# Substitutions in an antibody Fv against a plasmid-related protein from Salinisphaeraceae

The target is a plasmid-related protein from Salinisphaeraceae, or possibly one domain of it: MRTEEILVERYGAYLTLEQLADMLHREPQSLRTSLNQETNALAPLARLRRKIGRRMYFRAADVAAFMEGEHA

The starting Fv, with VH and VL each numbered sequentially: VH: QVQLVQSGAEVKKPGSSVKVSCRASGGNFKYSDVSWVRQAPGQGLEWMGGIIVVLDVTHYAQKFQGRVTITADASTSTAYMELSSLRSEDTAVYYCARTADDDDDDDSELAFYLAYWGQGTLVTVSS VL: AIRMTQSPSSVSASVGDRVTITCRASQSVSSWLAWYQQKPGKAPKLLIYSASSLQSGVPSRFSGSGSGTDFTLTISSLQPEDFATYYCQQNFYYPKTFGPGTKVDIK

All structures and binding changes described here are computed predictions, not laboratory measurements.

## Design 1: VH S108V/VH F112Y/VL Y93F

In this variant, the predicted hold on the target is stronger than for the starting Fv. In CDR-H3, VH V108 packs against target R54, where serine made no steady contact. VH Y112 keeps the phenylalanine's packing on target T16, R55 and Y57 and adds a hydrogen bond to the M56 backbone. VL F93 still rests on target R10 and Y11 but gives up a hydrogen bond to D22. The CDR-H3 gains plausibly outweigh that loss, and all three substitutions are carried forward as the current lead.

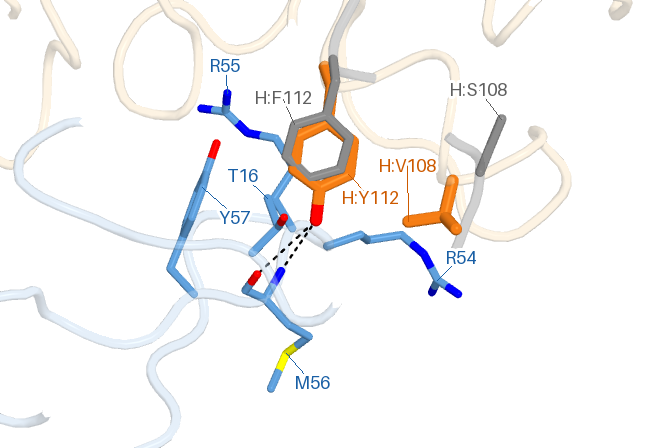
VH F112Y and S108V beside target T16, R54, R55, M56 and Y57, with old side chains gray, new ones orange and target residues blue. Dashes in these pictures mark polar contacts in a single prediction; the text goes by what most predictions agree on, which may be fewer bonds.

## Design 2: VH D106Y/VH L110D/VL W32Y

This variant is predicted to be a far weaker binder than the current lead. VH D110 gains a salt bridge to target R54, which VH Y106 only grazes. In CDR-L1, VL Y32 keeps the tryptophan's contacts with target T16 and E18 and adds a hydrogen bond to T16. These apparent gains do not explain the drop.

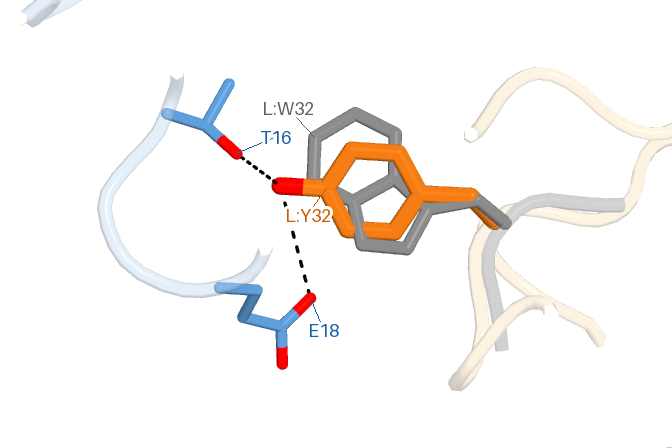
VL W32Y beside target T16 and E18.

## Design 3: VH D106Y/VH A111I/VL W32Y

Where these substitutions are made, predicted affinity slips. VH I111 adds a backbone hydrogen bond to target R55, while VH Y106 makes no steady contact. VL Y32 retains only packing on target E18, and VH Y112 loses its contacts with target M56 and Y57. The larger residue at VH 111 may unsettle its neighbor.

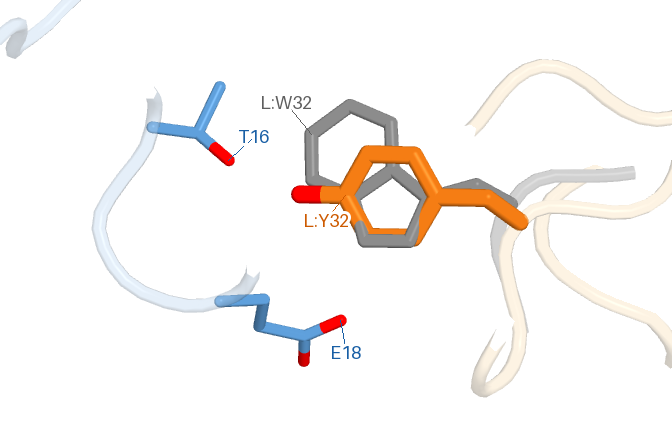
VL W32Y near target T16 and E18.

## Design 4: VH T58P/VH D106Y/VH A111I

After these substitutions, computed affinity is about the same, so the current lead stays. VH P58, like the threonine before it, has no steady target contact. VH Y106 gains a backbone hydrogen bond to target R54, and VH I111 packs on R54 and R55. However, VH Y31 releases target G53 and R55, and VH Y112 loses its bond to target M56. Gains and losses seem to cancel.

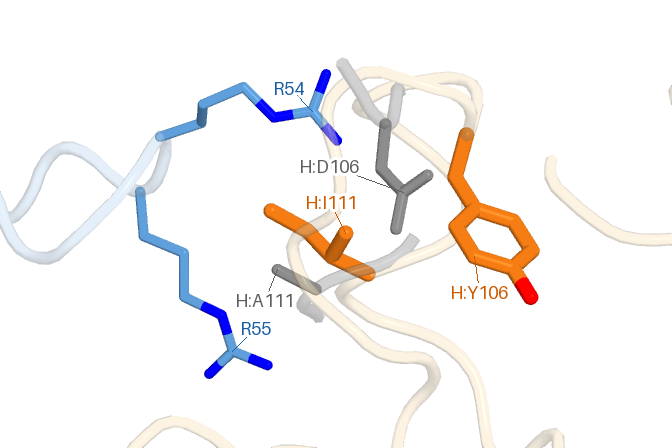
VH A111I and D106Y beside target R54 and R55.

## Design 5: VH E109S/VH A111I/VL W32Y

With this set in place, predicted binding is far weaker than for the current lead. VH I111 spreads onto target R54, but VH Y112 again loses target M56 and Y57, and VL Y32 only packs on target E18. Neither residue at VH 109 makes steady contact. Still, this design differs from design 3 only in carrying E109S instead of D106Y and fares worse, hinting at an indirect role for the glutamate.

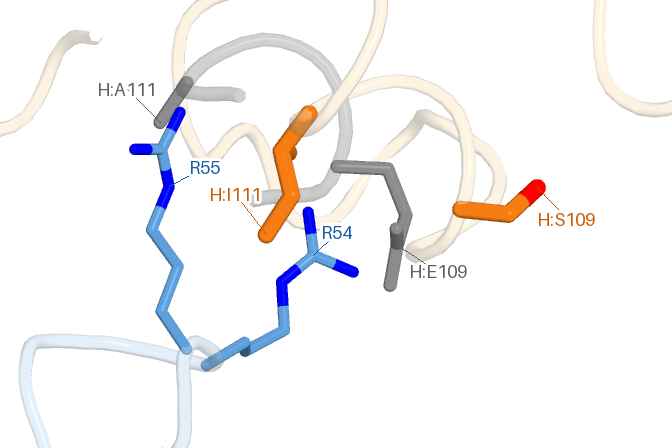
VH A111I and E109S with target R54 and R55.

## Design 6: VH I52A/VL F92L/VL Y94T

In this variant, the modelled hold on the target is much weaker. VH A52 loses the isoleucine's light contact with target Y14 and I52. In CDR-L3, VL L92 no longer covers target E18, and VL T94 trades packing on target Y11 and G12 for a hydrogen bond to the Y11 backbone. Both VL positions keep their own backbone bonds, so lost side-chain coverage is a likely cost.

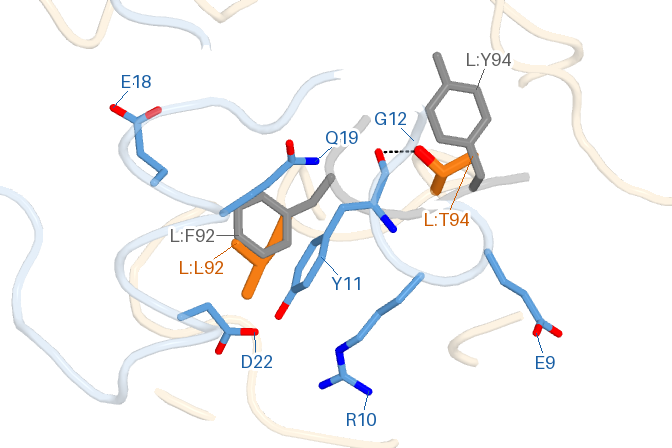
VL F92L and Y94T beside target R10, Y11, G12, E18, Q19 and D22.

## Design 7: VH L55Q/VH T58P/VL W32Y

This variant is predicted to be a stronger binder than the current lead. In CDR-H2, VH Q55 gives up the leucine's packing on target I52 but both packs against and hydrogen-bonds to Y14, whose polar ring suits an amide partner. VH P58 makes no steady contact. VL Y32 hydrogen-bonds to target T16 instead of E18 and extends its packing to Q19. Elsewhere, the VH D105 backbone bonds to target R54.

Because VL W32Y also appears in designs that fare worse, its value may depend on its partners. All three substitutions are carried forward in the new current lead.

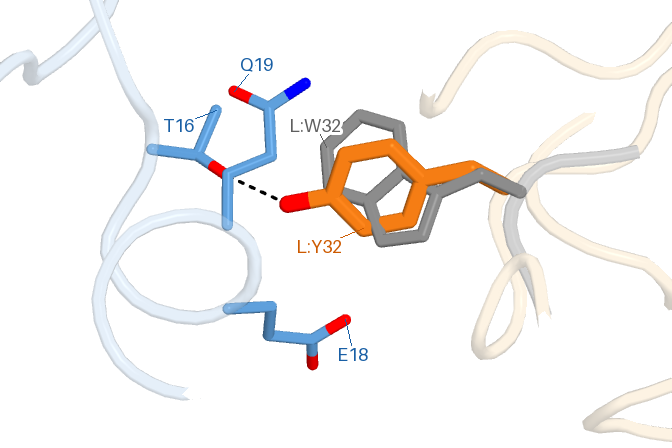
VL W32Y beside target T16, E18 and Q19.

## Design 8: VH Y112K/VL Y32P/VL F92Y

Where these substitutions are made, predicted affinity falls steeply. The complex cannot be modelled with confidence, so the new contacts are unknown. Lysine at VH 112 would bring positive charge near target R55, and proline at VL 32 removes the ring that covers target T16, E18 and Q19. Either could outweigh any effect of the hydroxyl added at VL 92.

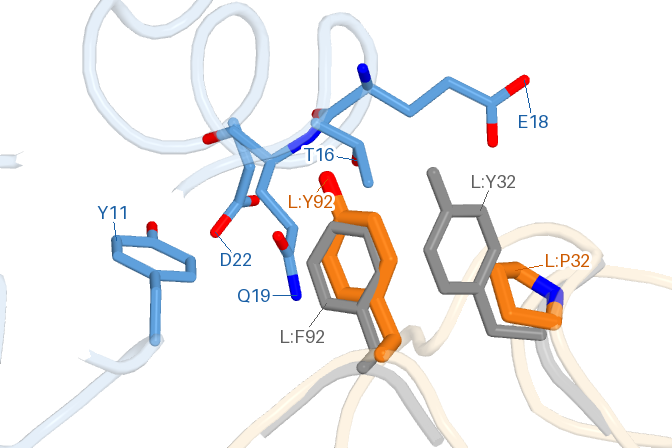
VL F92Y and Y32P, with the variant laid onto the earlier design's pose, near target T16, E18, Q19 and D22.

## Design 9: VH Q55L/VH D106Y/VH E109S

After these substitutions, computed affinity is far lower than for the current lead. VH L55 recovers packing on target I52 but cannot hydrogen-bond to Y14. VH 106 still only brushes target R54, and VH 109 has no steady partner, yet VH D101 loses its bond to the R54 backbone. Removing two acidic side chains may reshape CDR-H3 or reduce its attraction to this basic patch.

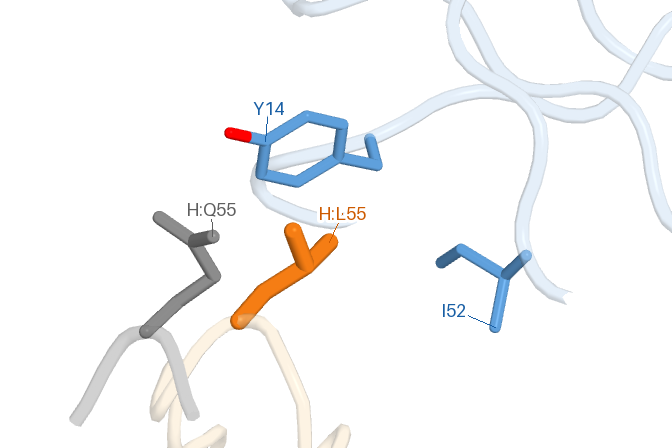
VH Q55L beside target Y14 and I52.

## Design 10: VH D106Y/VH E109S/VH A111I

With this set in place, modelled binding is weaker than for the current lead. The substituted positions hardly change their contacts, with VH I111 packing on target R55 as alanine does. However, VH D101 and D105 both lose their hydrogen bonds to target R54. The cost again appears indirect, and it arises even with VH Q55 retained.

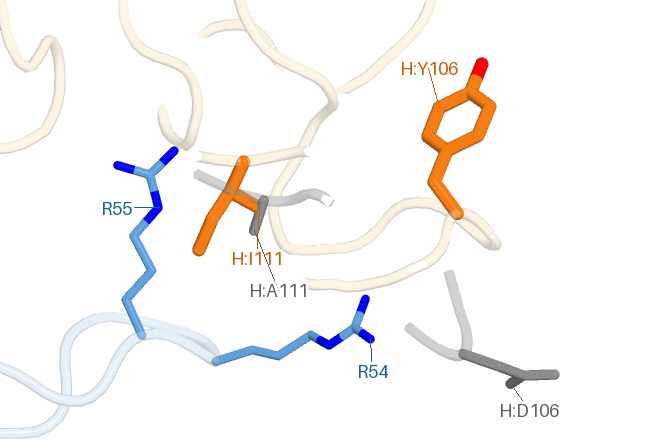
VH A111I and D106Y near target R54 and R55.

## Design 11: VH D106Y/VH E109S/VH L110D

In this variant, the predicted hold on the target is far weaker. VH Y106 now packs across target K51, R54, R55 and M56, while VH S109 and D110 make no steady contact. Meanwhile VH D101, D105 and V108 lose their bonds or packing with target R54. A broad new contact apparently cannot repay the loss of the loop's existing grip.

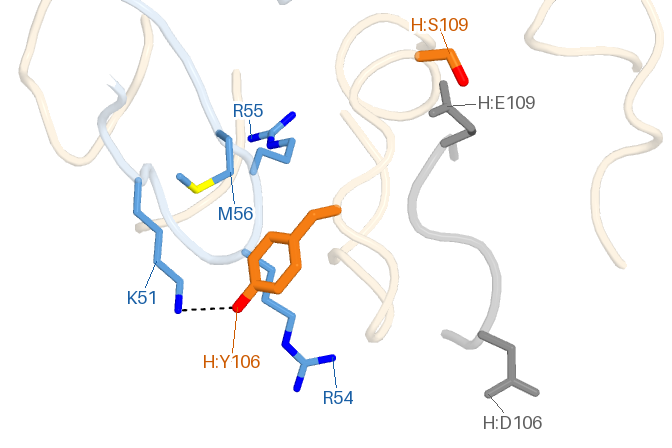
VH D106Y and E109S, with the old binder laid onto the new pose, near target K51, R54, R55 and M56.

## Design 12: VL S31A/VL Y32K/VL K96L

This variant is expected to be a weaker binder than the current lead. VL K32 forms a salt bridge with target E18 but loses the tyrosine's contacts with T16 and Q19. VL A31 and L96 give up light contacts with target E18 and Q19, respectively. Pairing charges here seems a poor exchange for a ring that spans several residues.

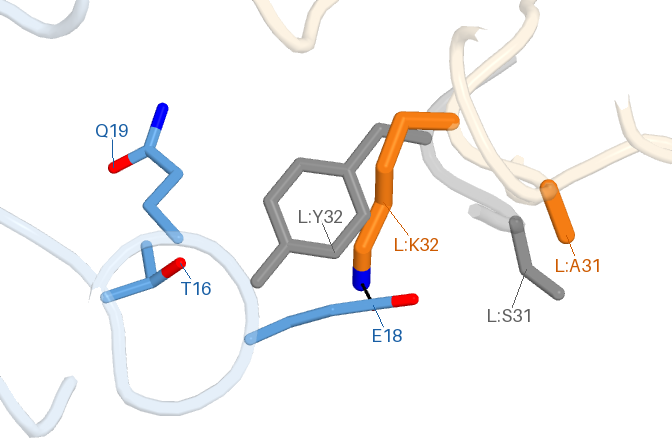
VL Y32K and S31A near target T16, E18 and Q19.

## Design 13: VH D33G/VH Q55L/VH Y112T

Where these substitutions are made, predicted affinity slips. VH G33, in CDR-H1, loses the salt bridge to target R55, and VH L55 exchanges the hydrogen bond to target Y14 for packing on I52. VH T112 only skims target R55 and Y57, leaving T16 and M56. Each substitution removes a polar interaction, so their shares cannot be separated.

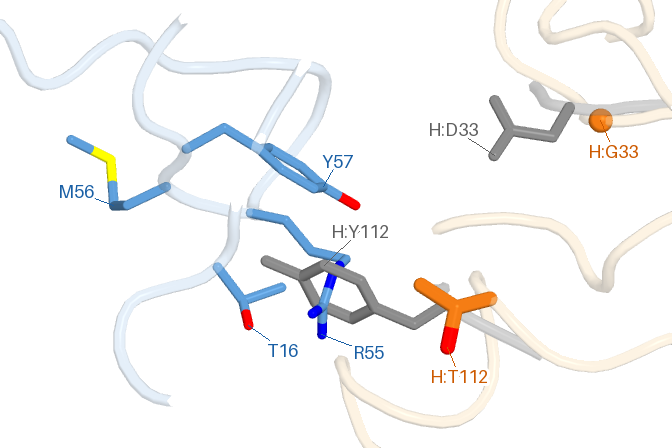
VH Y112T and D33G near target T16, R55, M56 and Y57.

## Design 14: VH D33G/VH D107A/VL F92L

After these substitutions, modelled affinity is much lower. VH G33 again forfeits the salt bridge to target R55, and VL L92 again uncovers target E18. VH A107 loses only a glancing contact with target R54, but the bonds from VH D101 and D105 to R54 also disappear, although VH D102 gains one. Both the basic patch and the helix appear less well held.

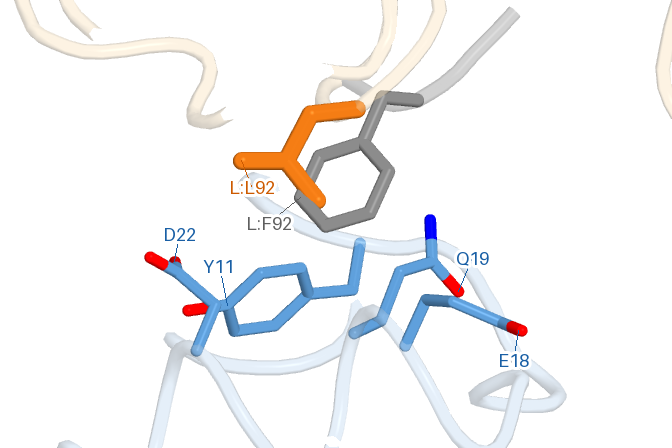
VL F92L beside target Y11, E18, Q19 and D22.

## Design 15: VH D106F/VH Y112L/VL K96H

With this set in place, predicted binding is far weaker than for the current lead. VH F106 only grazes target R54, and VL H96 loses a light contact with target Q19. VH L112 packs on target R55 and Y57 but neither reaches T16 nor bonds to M56. VH Y31 and D33 also lose their polar contacts with target R55, suggesting that the tyrosine helps organize this site.

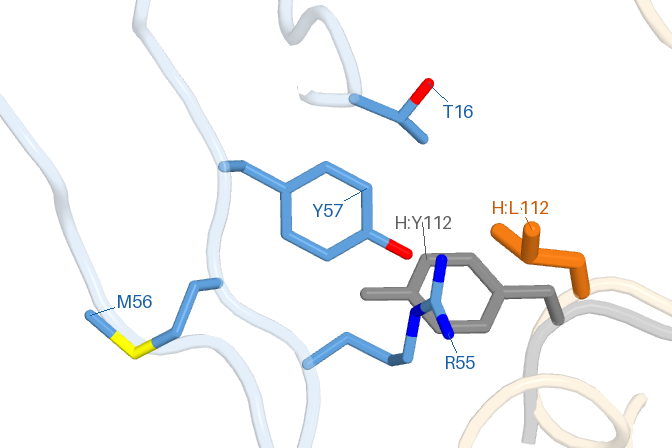
VH Y112L near target T16, R55, M56 and Y57.

## Design 16: VH D33F/VH V57P/VL Y94L

In this variant, the computed hold on the target is weaker. VH F33 replaces the salt bridge to target R55 with a faint contact, and VH P57 no longer brushes target A13. VL L94 preserves both the backbone bond to target R10 and the packing on Y11 and G12. The missing charge at VH 33 is therefore the likeliest cause.

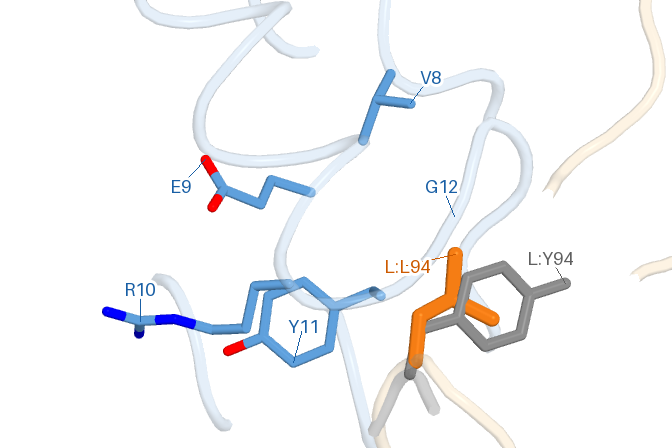
VL Y94L beside target R10, Y11 and G12.

## Design 17: VH I52F/VH D106Y/VH Y112D

This variant is predicted to be a much weaker binder than the current lead. VH F52 extends its packing from target Y14 to I52, while VH Y106 has no steady contact. VH D112 forms a salt bridge with target R55 and a hydrogen bond to Y57, but the ring's packing is gone and VH D33 loses its own bridge to R55. The new acid seems merely to displace an existing partner.

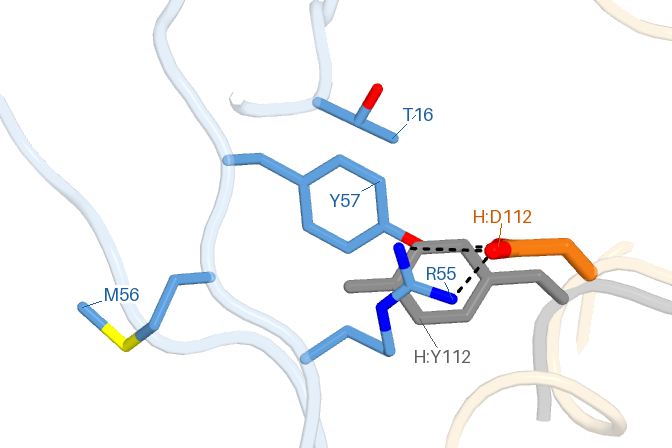
VH Y112D near target T16, R55, M56 and Y57.

## Design 18: VH Y31A/VH D101Q/VH V108A

Where these substitutions are made, predicted affinity drops sharply. VH A31 keeps its backbone bond to target R55 but loses packing on I52 and G53. VH Q101 still bonds to the target R54 backbone, though without a negative charge, and VH A108 hardly reaches R54. These hydrogen bonds apparently cannot compensate for the reduced packing and charge.

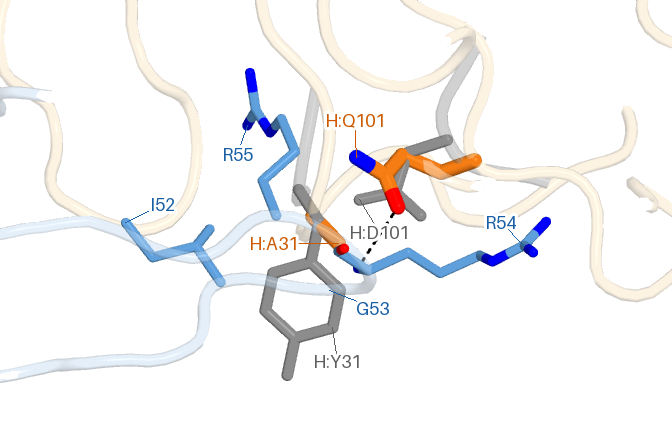
VH Y31A and D101Q near target I52, G53, R54 and R55.

## What the predictions favor

The best overall is design 7, which carries VH L55Q/T58P/S108V/F112Y and VL W32Y/Y93F. Its predicted binding is far stronger than that of the starting Fv, and its interface is modelled with moderate confidence.

Its sequence is: VH: QVQLVQSGAEVKKPGSSVKVSCRASGGNFKYSDVSWVRQAPGQGLEWMGGIIVVQDVPHYAQKFQGRVTITADASTSTAYMELSSLRSEDTAVYYCARTADDDDDDDVELAYYLAYWGQGTLVTVSS VL: AIRMTQSPSSVSASVGDRVTITCRASQSVSSYLAWYQQKPGKAPKLLIYSASSLQSGVPSRFSGSGSGTDFTLTISSLQPEDFATYYCQQNFFYPKTFGPGTKVDIK

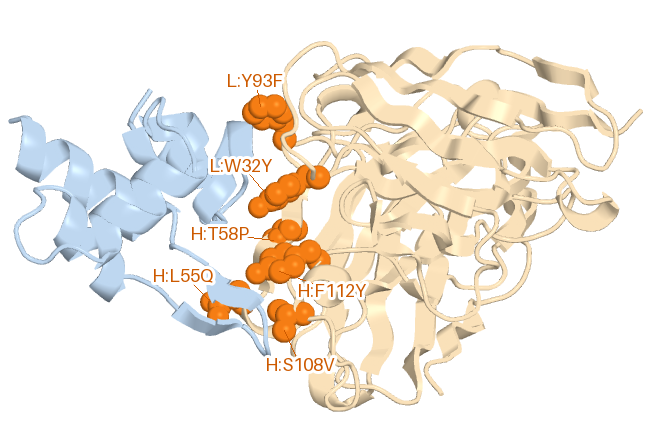
The final complex, with the target pale blue, the binder pale orange and side chains that differ from the start shown as orange spheres.

Because the substitutions come in groups, preferences at single positions remain inferences. Around target R54 and R55, the predictions favor charge and packing together: aspartate at VH 33, tyrosine at VH 31, valine at VH 108 and an acidic CDR-H3. Tyrosine at VH 112 spans target T16, R55 and Y57 while bonding to the M56 backbone. Nearby, target Y14 is well served by glutamine at VH 55 alongside VH I52.

Over target T16, E18, Q19 and D22, the predictions favor aromatic rings at VL 32 and 92. Target R10, Y11 and G12 take bulky side chains at VL 93 and 94, together with a backbone hydrogen bond from VL 94.

The changes to avoid are removing the acid at VH 33, replacing the rings at VH 112, VL 32 or VL 92 with nonaromatic side chains, and stripping acidic residues from CDR-H3, even those that scarcely meet the target. New salt bridges and extra packing bring no predicted gain when established contacts are lost in exchange.